The binder covers a mostly helical patch on a bacterial group 1 truncated hemoglobin. The surface is rich in aspartate and glutamate, with leucine, methionine, isoleucine and aromatic side chains lying among the charges. Every structure and binding effect described here is a computed prediction, and none has been measured.

The target sequence is: MTSINYFEKYGGFATLYPLVGEFYDAVLESDIVAYIFEPIGMERLIEHQTKYLAAMMGGPGEYDDEKLKSAHSQFKITETEWNEVVGIFIATLNNFKVEADDIKTLASLIAARKPLIVAE

The binder is a nanobody, which starts as: EVQLLESGGGLVQPGGSLRLSCAASGFTFKFARMSWVRQAPGKGPEWVSGISLFGVITYYARSVKGRFTISRDNSKNTLYLQMNSLRAEDTAVYYCARLSERARRYDNLGAIDYRGQGTLVTVSS

The two are predicted to dock like this:
Amino acid sequence: MTSINYFEKYGGFATLYPLVGEFYDAVLESDIVAYIFEPIGMERLIEHQTKYLAAMMGGPGEYDDEKLKSAHSQFKITETEWNEVVGIFIATLNNFKVEADDIKTLASLIAARKPLIVAE
Amino acid sequence: EVQLLESGGGLVQPGGSLRLSCAASGFTFKFARMSWVRQAPGKGPEWVSGISLFGVITYYARSVKGRFTISRDNSKNTLYLQMNSLRAEDTAVYYCARLSERARRYDNLGAIDYRGQGTLVTVSS
């Protein structure tokens, strides 16, 4: 059973697009992870990540875990870098008034992708 | 070409208020991190305030926190600075500034890649 459609609950792309934009603004403030995102244009990064997150939240489209894995393979993402990004994501959800239980659920969905991203 | 056009400066008495505006063109404003910088007569530039892409997070220098409010309207390509409780020490030319995409901190003056001509604010009794 699909649980809550978080995409619709929180206003669809009208909310998600600014949310992803604010997430990457915050990532660029991090000395730990900014280098991963600097080579990518802000507009393209926000557009691609908004689509991925929308699908994960129950919105339109499908997410592609193989593309996620291949996009991160060159960076040798560490546990410390992973935790930094997840922390920024949770803080961004809080700033957009996402409910605490929904944050836990969304964070769990992201955590399931950790093996695709963190280097072995 | 990038343009940043500040307005709203003027002469005001201590305790007064002014609202500065900055009209932006020549770039995609909503993808730019923006700040205000000021330069008092005979002094070096000083970072004043910064604002995230969609205005969710705002940053202030200690000297202005609680008195100044930065905001942006991405539909109008405009940055604002509301200045309340003005003091003589606030007298300066105020510049609207765009941060480089590679900037790591809002208060890093070296990360500014464009700024306007400025608007003069004079606080005098």

Residues are numbered sequentially along each chain, without an antibody numbering scheme. Each mutant is made from the best design so far, called the parent, and compared with it.

## Threonine at 52

In the binder's CDR2 loop, Ser52 hydrogen-bonds to target Glu22 and rests against Asp25. What does the extra methyl group of S52T do?

The modelled interaction gets stronger, and this mutant becomes the parent. Thr52 keeps the serine's contacts. Elsewhere, binder Tyr59 gains a hydrogen bond to target Glu29, binder Arg33 loses its salt bridge to that glutamate, and binder Val56 leaves target Asn95. The branched side chain may steady the loop while preserving the hydroxyl.

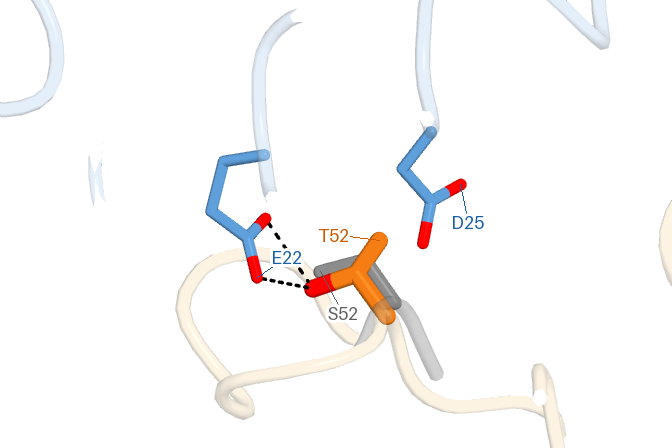
S52T beside target Glu22 and Asp25, with the old side chain in gray, the new one in orange and target residues in blue. Each close-up shows one of several predicted models, with close polar atoms joined by dashes; the text goes by what most predictions agree on, which may be fewer bonds.

## Tyrosine at 53

Binder Leu53 lies against target Gly21, Asp25 and Met42, and its backbone hydrogen-bonds to Asp25. How does L53Y fare?

The modelled interaction becomes much weaker, and the parent stays. The mutant cannot be placed reliably on the target, so there are no new contacts to inspect. The ring may be hard to accommodate with the loops as they are in this parent.

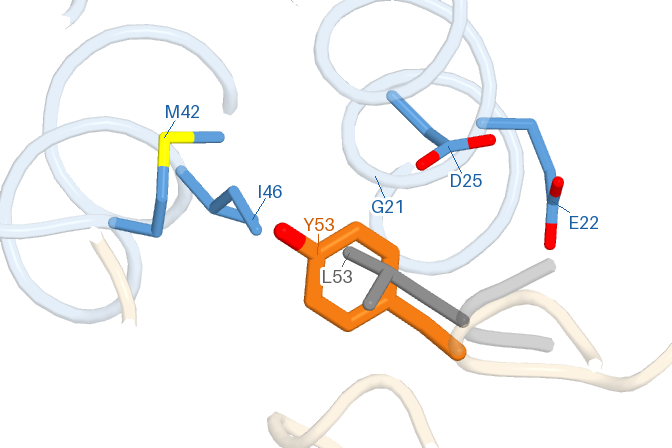
L53Y with target Gly21, Glu22, Asp25, Met42 and Ile46.

## Tyrosine at 102

Arg102, in the binder's CDR3, forms a salt bridge with target Glu38. What happens when R102Y removes the charge?

The modelled interaction is about as strong as before, and the edit is not kept. Tyr102 leans against Glu38 instead, which suggests that this salt bridge is dispensable.

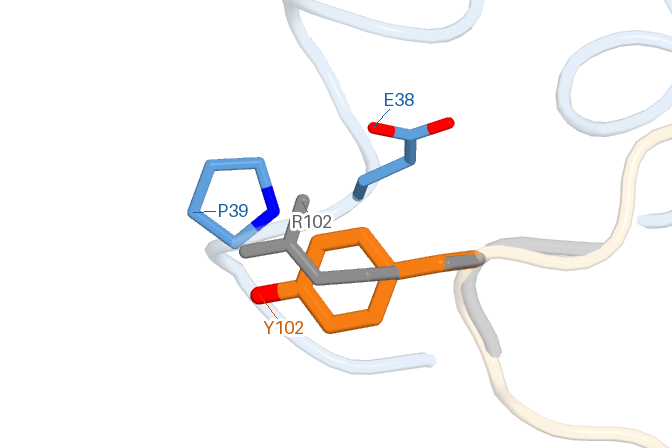
R102Y near target Glu38 and Pro39.

## Asparagine at 57

Binder Ile57 only grazes target Glu22 and Asn95. How does a polar replacement, I57N, suit these polar neighbors?

It makes the modelled interaction far weaker and is dropped. Asn57 does hydrogen-bond to Glu22, but binder Phe31 loses contact with target Met42, and binder Arg33 with target Asp25 and Leu28. The new bond seems to come at the expense of packing elsewhere.

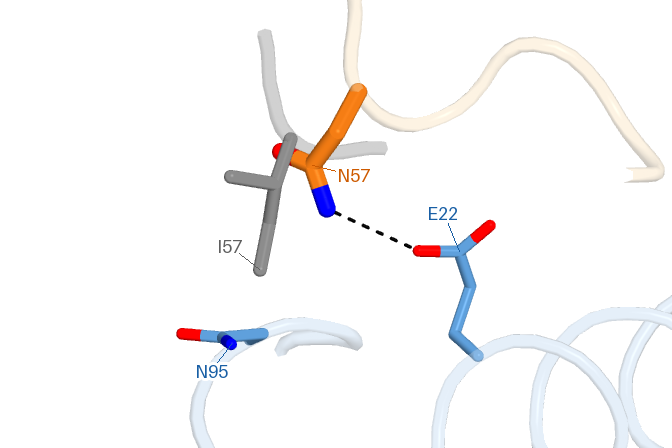
I57N beside target Glu22 and Asn95.

## Phenylalanine at 106

Binder Tyr106 hydrogen-bonds to target Asp25 and sits against Glu29. What follows when Y106F keeps the ring and removes its hydroxyl?

The result is a much weaker modelled interaction, with no dependable binding geometry, so Tyr106 stays. Because the hydroxyl is the only difference, its bond to the Asp25 carboxylate is probably an important anchor.

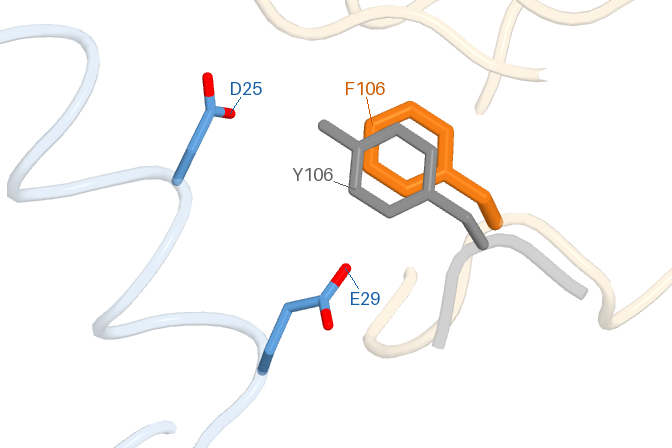
Y106F with target Asp25 and Glu29.

## Tyrosine at 57

The parent still has Ile57 in glancing contact with target Glu22 and Asn95. What does a larger side chain, from I57Y, do there?

The modelled interaction weakens sharply, and the edit is discarded. No trustworthy complex emerges. With both a small amide and a large ring faring poorly, isoleucine may help shape CDR2, a role that its light contact with the target would not reveal.

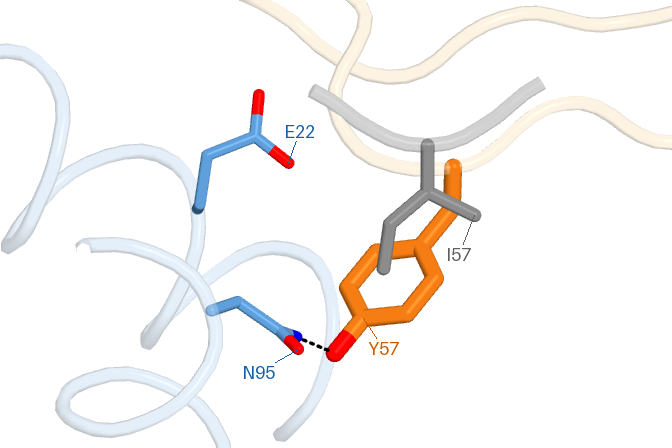
I57Y next to target Glu22 and Asn95.

## Positions 53, 101 and 103

Binder Leu53 contacts target Gly21, Asp25 and Met42. In CDR3, Glu101 brushes target Leu28, Glu38, Gly41 and Met42, while the binder's Ala103 just reaches Leu28. What comes of L53M+E101P+A103G?

The strength of the modelled interaction hardly changes, so the parent stands. Met53 keeps the backbone bond and packing with Asp25 but gives up Gly21 and Met42. Pro101 and Gly103 touch the target only lightly, and binder Arg33 gains a salt bridge to Asp25. Gains and losses may cancel, though the edits cannot be judged separately.

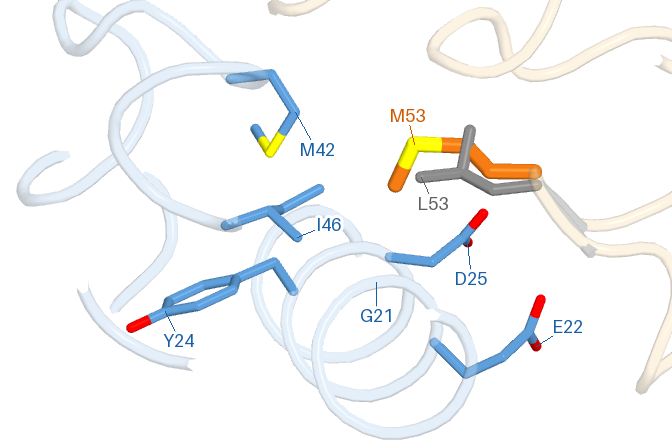
The L53M edit among target Gly21, Glu22, Tyr24, Asp25, Met42 and Ile46.

## Positions 53, 101 and 106

Binder Leu53 and Tyr106 both hydrogen-bond to target Asp25, the former through its backbone, while binder Glu101 skims the surface around target Leu28 and Glu38. How does the interface respond to L53M+E101D+Y106H?

This combination gives a far weaker modelled interaction and is set aside. Its position on the target is uncertain. Histidine may fall short of Asp25, which would agree with Y106F, but the other edits could contribute.

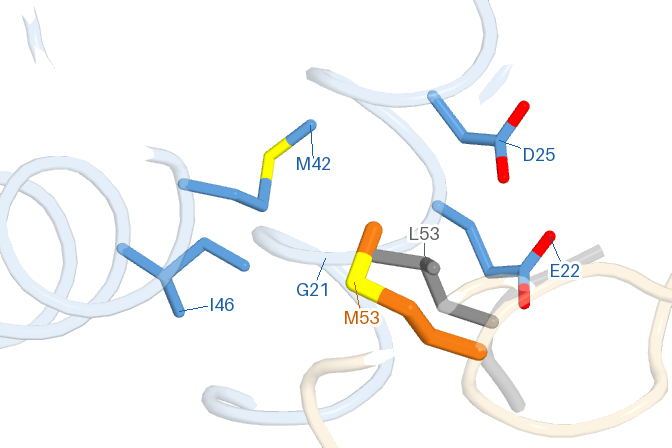
The L53M edit of this mutant, with target Gly21, Glu22, Asp25, Met42 and Ile46.

## Valine at 53

Binder Leu53 reaches across target Gly21, Asp25 and Met42. What if L53V shortens it while keeping it hydrophobic?

The modelled interaction gets much weaker, and leucine is retained. No reliable arrangement of the two proteins is found. Valine branches right beside the backbone, so it may lose reach or disturb the backbone bond to Asp25. Hydrophobicity alone appears insufficient here.

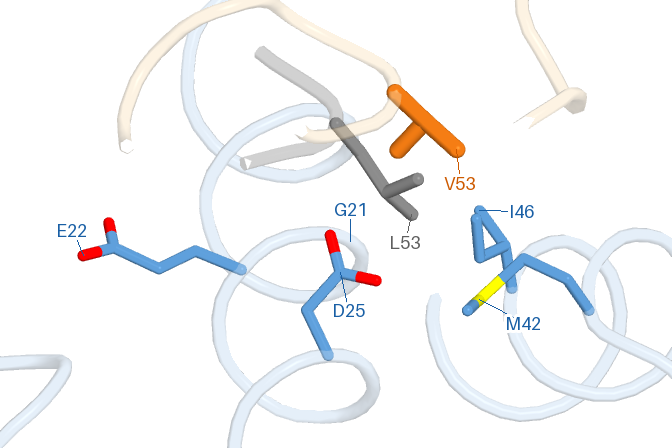
L53V facing target Gly21, Glu22, Asp25, Met42 and Ile46.

## Tyrosine at 104

Binder Arg104 forms salt bridges with target Asp31 and Glu38 and lies against Ala34. What is the effect of R104Y?

The modelled interaction is weaker, so the arginine stays. Tyr104 meets target Leu28 and Ala34 but cannot make the salt bridges. Binder Arg102 also loses its bridge to Glu38, and at target Glu29 the binder trades the Tyr59 hydrogen bond for an Arg33 salt bridge. This acidic corner probably suits a positive charge better than a ring.

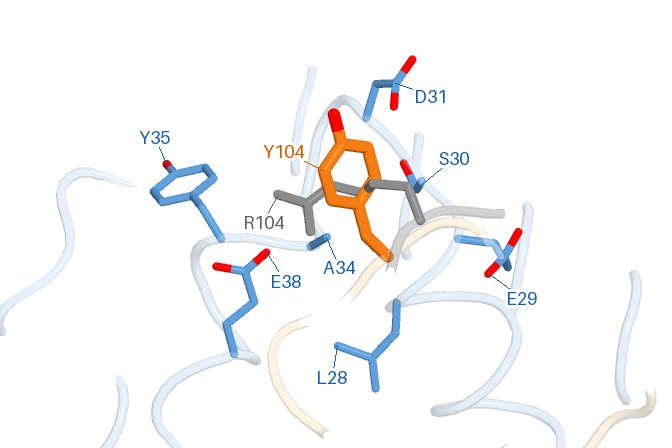
R104Y with nearby target residues including Leu28, Asp31, Ala34 and Glu38.

## Glutamine at 101

Binder Glu101 makes only faint contact with target Leu28, Glu38, Gly41 and Met42. Does it matter if E101Q turns its acid into an amide?

The modelled interaction strengthens, and E101Q joins S52T in the parent. Gln101 settles against Leu28 and hydrogen-bonds to the backbone of target Glu38 and Ile40, although binder Arg102 loses its salt bridge to Glu38. An amide can donate hydrogen bonds to backbone carbonyls, which a carboxylate cannot. That ability, along with less negative charge near an acidic surface, likely explains the gain.

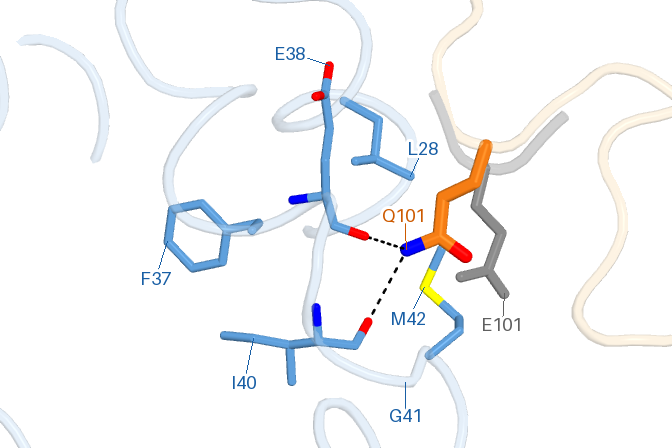
E101Q beside target Leu28, Phe37, Glu38, Ile40, Gly41 and Met42.

## Positions 31, 101 and 106

Phe31, in the binder's CDR1, nestles among target Tyr17, Met42, Glu43 and Ile46. Binder Gln101 bonds to the target backbone, and Tyr106 to target Asp25. Where does F31K+Q101F+Y106H lead?

It leads to a much weaker modelled interaction, and none of the edits is kept. The complex has no credible predicted geometry. The mutant removes a packing ring, an amide and a hydroxyl at once, and any of these losses could be responsible.

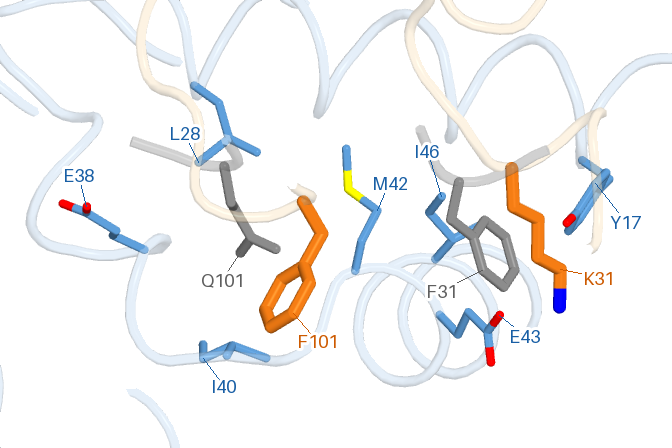
F31K and Q101F with target Tyr17, Leu28, Glu38, Ile40, Met42, Glu43 and Ile46.

## Positions 53, 107 and 108

In the current parent, Leu53 touches target Gly21 and Asp25 and keeps its backbone bond to Asp25. Binder Asp107 and Asn108 have no lasting contact with the target. What does L53Y+D107N+N108D do?

The modelled interaction grows stronger, and all three edits are carried forward. Tyr53 makes the same contacts as the leucine. In CDR3, Gln101 adds a hydrogen bond to the backbone of target Phe37, Arg102 rests against target Glu38, and Arg105 bonds to the backbone of target Glu29. Binder Gly55 loses its backbone bond to target Glu22.

L53Y alone fares badly in the earlier parent, so its effect appears to depend on context. Moving a negative charge from 107 to 108 may reshape CDR3, but E101Q is now present too, and no single edit can take the credit.

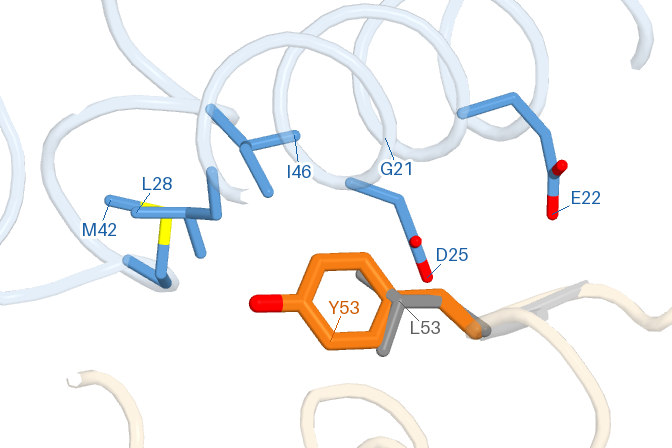
The L53Y edit with target Gly21, Glu22, Asp25, Leu28, Met42 and Ile46.

## Positions 31, 53 and 54

Binder Phe31 now contacts target Tyr17, Glu43 and Ile46, and binder Tyr53 covers target Gly21 and Asp25. Its neighbor Phe54 lies over target Tyr17, Pro18, Gly21 and Glu22, with a backbone bond to Glu22. How does F31W+Y53W+F54L compare?

The modelled interaction is far weaker, leaving the parent in place. The mutant finds no well-defined seat on the target. The tryptophans may crowd the interface, or leucine may cover the helix less well than a flat ring, but these possibilities cannot be separated.

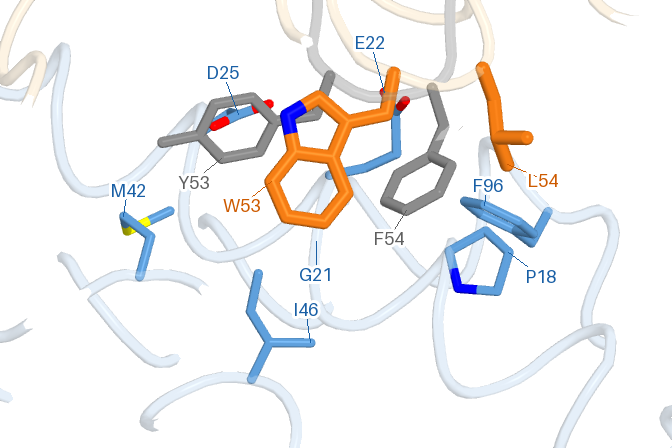
Y53W and F54L with target Pro18, Gly21, Glu22, Asp25, Met42, Ile46 and Phe96.

## Serine at 102

Binder Arg102 rests against target Glu38, now without a salt bridge. What happens when R102S trims it back?

The modelled interaction holds roughly steady, and the parent is kept. Ser102 scarcely reaches Glu38. Together with R102Y, this suggests that neither charge nor size matters much at this position.

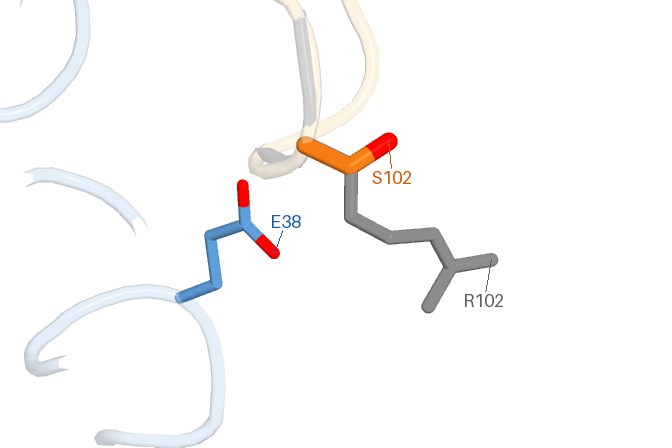
R102S beside target Glu38.

## Positions 31, 54 and 104

The binder's Phe31 and Phe54 rings both meet target Tyr17 and the helical surface around it, while binder Arg104 pairs with target Asp31 and Glu38. What is the result of F31M+F54I+R104Y?

The modelled interaction weakens greatly, and the parent remains. The mutant's placement is too uncertain to yield contacts. R104Y is unfavorable by itself in an earlier parent, and losing the phenylalanine rings plausibly adds to the cost.

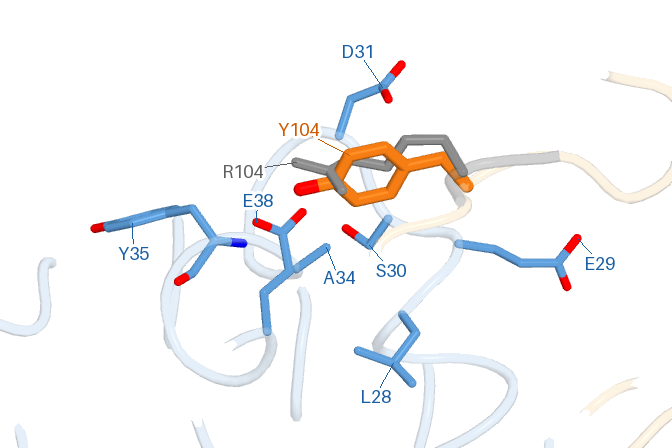
R104Y, with the mutant laid onto the parent's pose, near target Leu28, Asp31, Ala34 and Glu38.

## What the target favors

The best design carries S52T+L53Y+E101Q+D107N+N108D. Its modelled interaction is much stronger than that of the starting nanobody, and its interface is predicted with confidence.

Its sequence is: EVQLLESGGGLVQPGGSLRLSCAASGFTFKFARMSWVRQAPGKGPEWVSGITYFGVITYYARSVKGRFTISRDNSKNTLYLQMNSLRAEDTAVYYCARLSQRARRYNDLGAIDYRGQGTLVTVSS

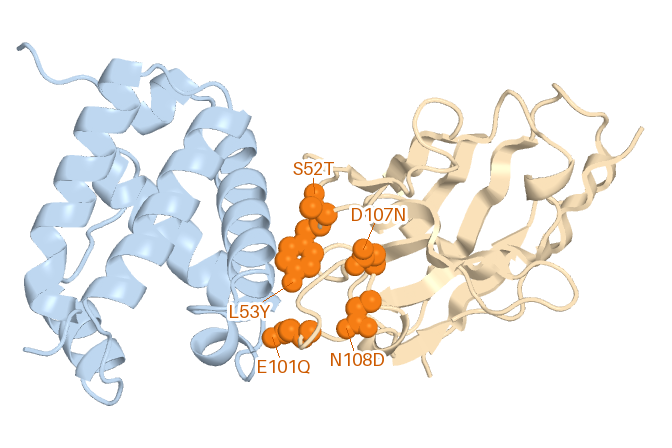
The whole final complex, with the target in pale blue, the binder in pale orange and the side chains that differ from the start as orange spheres.

The predictions favor a binder that meets this acidic surface with well-placed hydrogen-bond donors and positive charge. That means threonine at 52 for target Glu22, tyrosine at 106 for target Asp25, and arginine at 104 for target Asp31 and Glu38. At 101 they favor neutral glutamine, which can bond to the target backbone at Phe37, Glu38 and Ile40. Binder position 102 is permissive, accepting tyrosine or serine with little change.

Over the helices, the favored design keeps phenylalanine at binder positions 31 and 54, although these are only ever changed alongside other edits. Position 53 takes leucine, or tyrosine in the company of Gln101, Asn107 and Asp108. Isoleucine is preferred at 57 despite its slight contact.

The predictions argue against removing the binder's Tyr106 hydroxyl, trading Arg104 for tyrosine, shortening 53 to valine, putting asparagine or tyrosine at 57, or replacing several of the interface rings at once.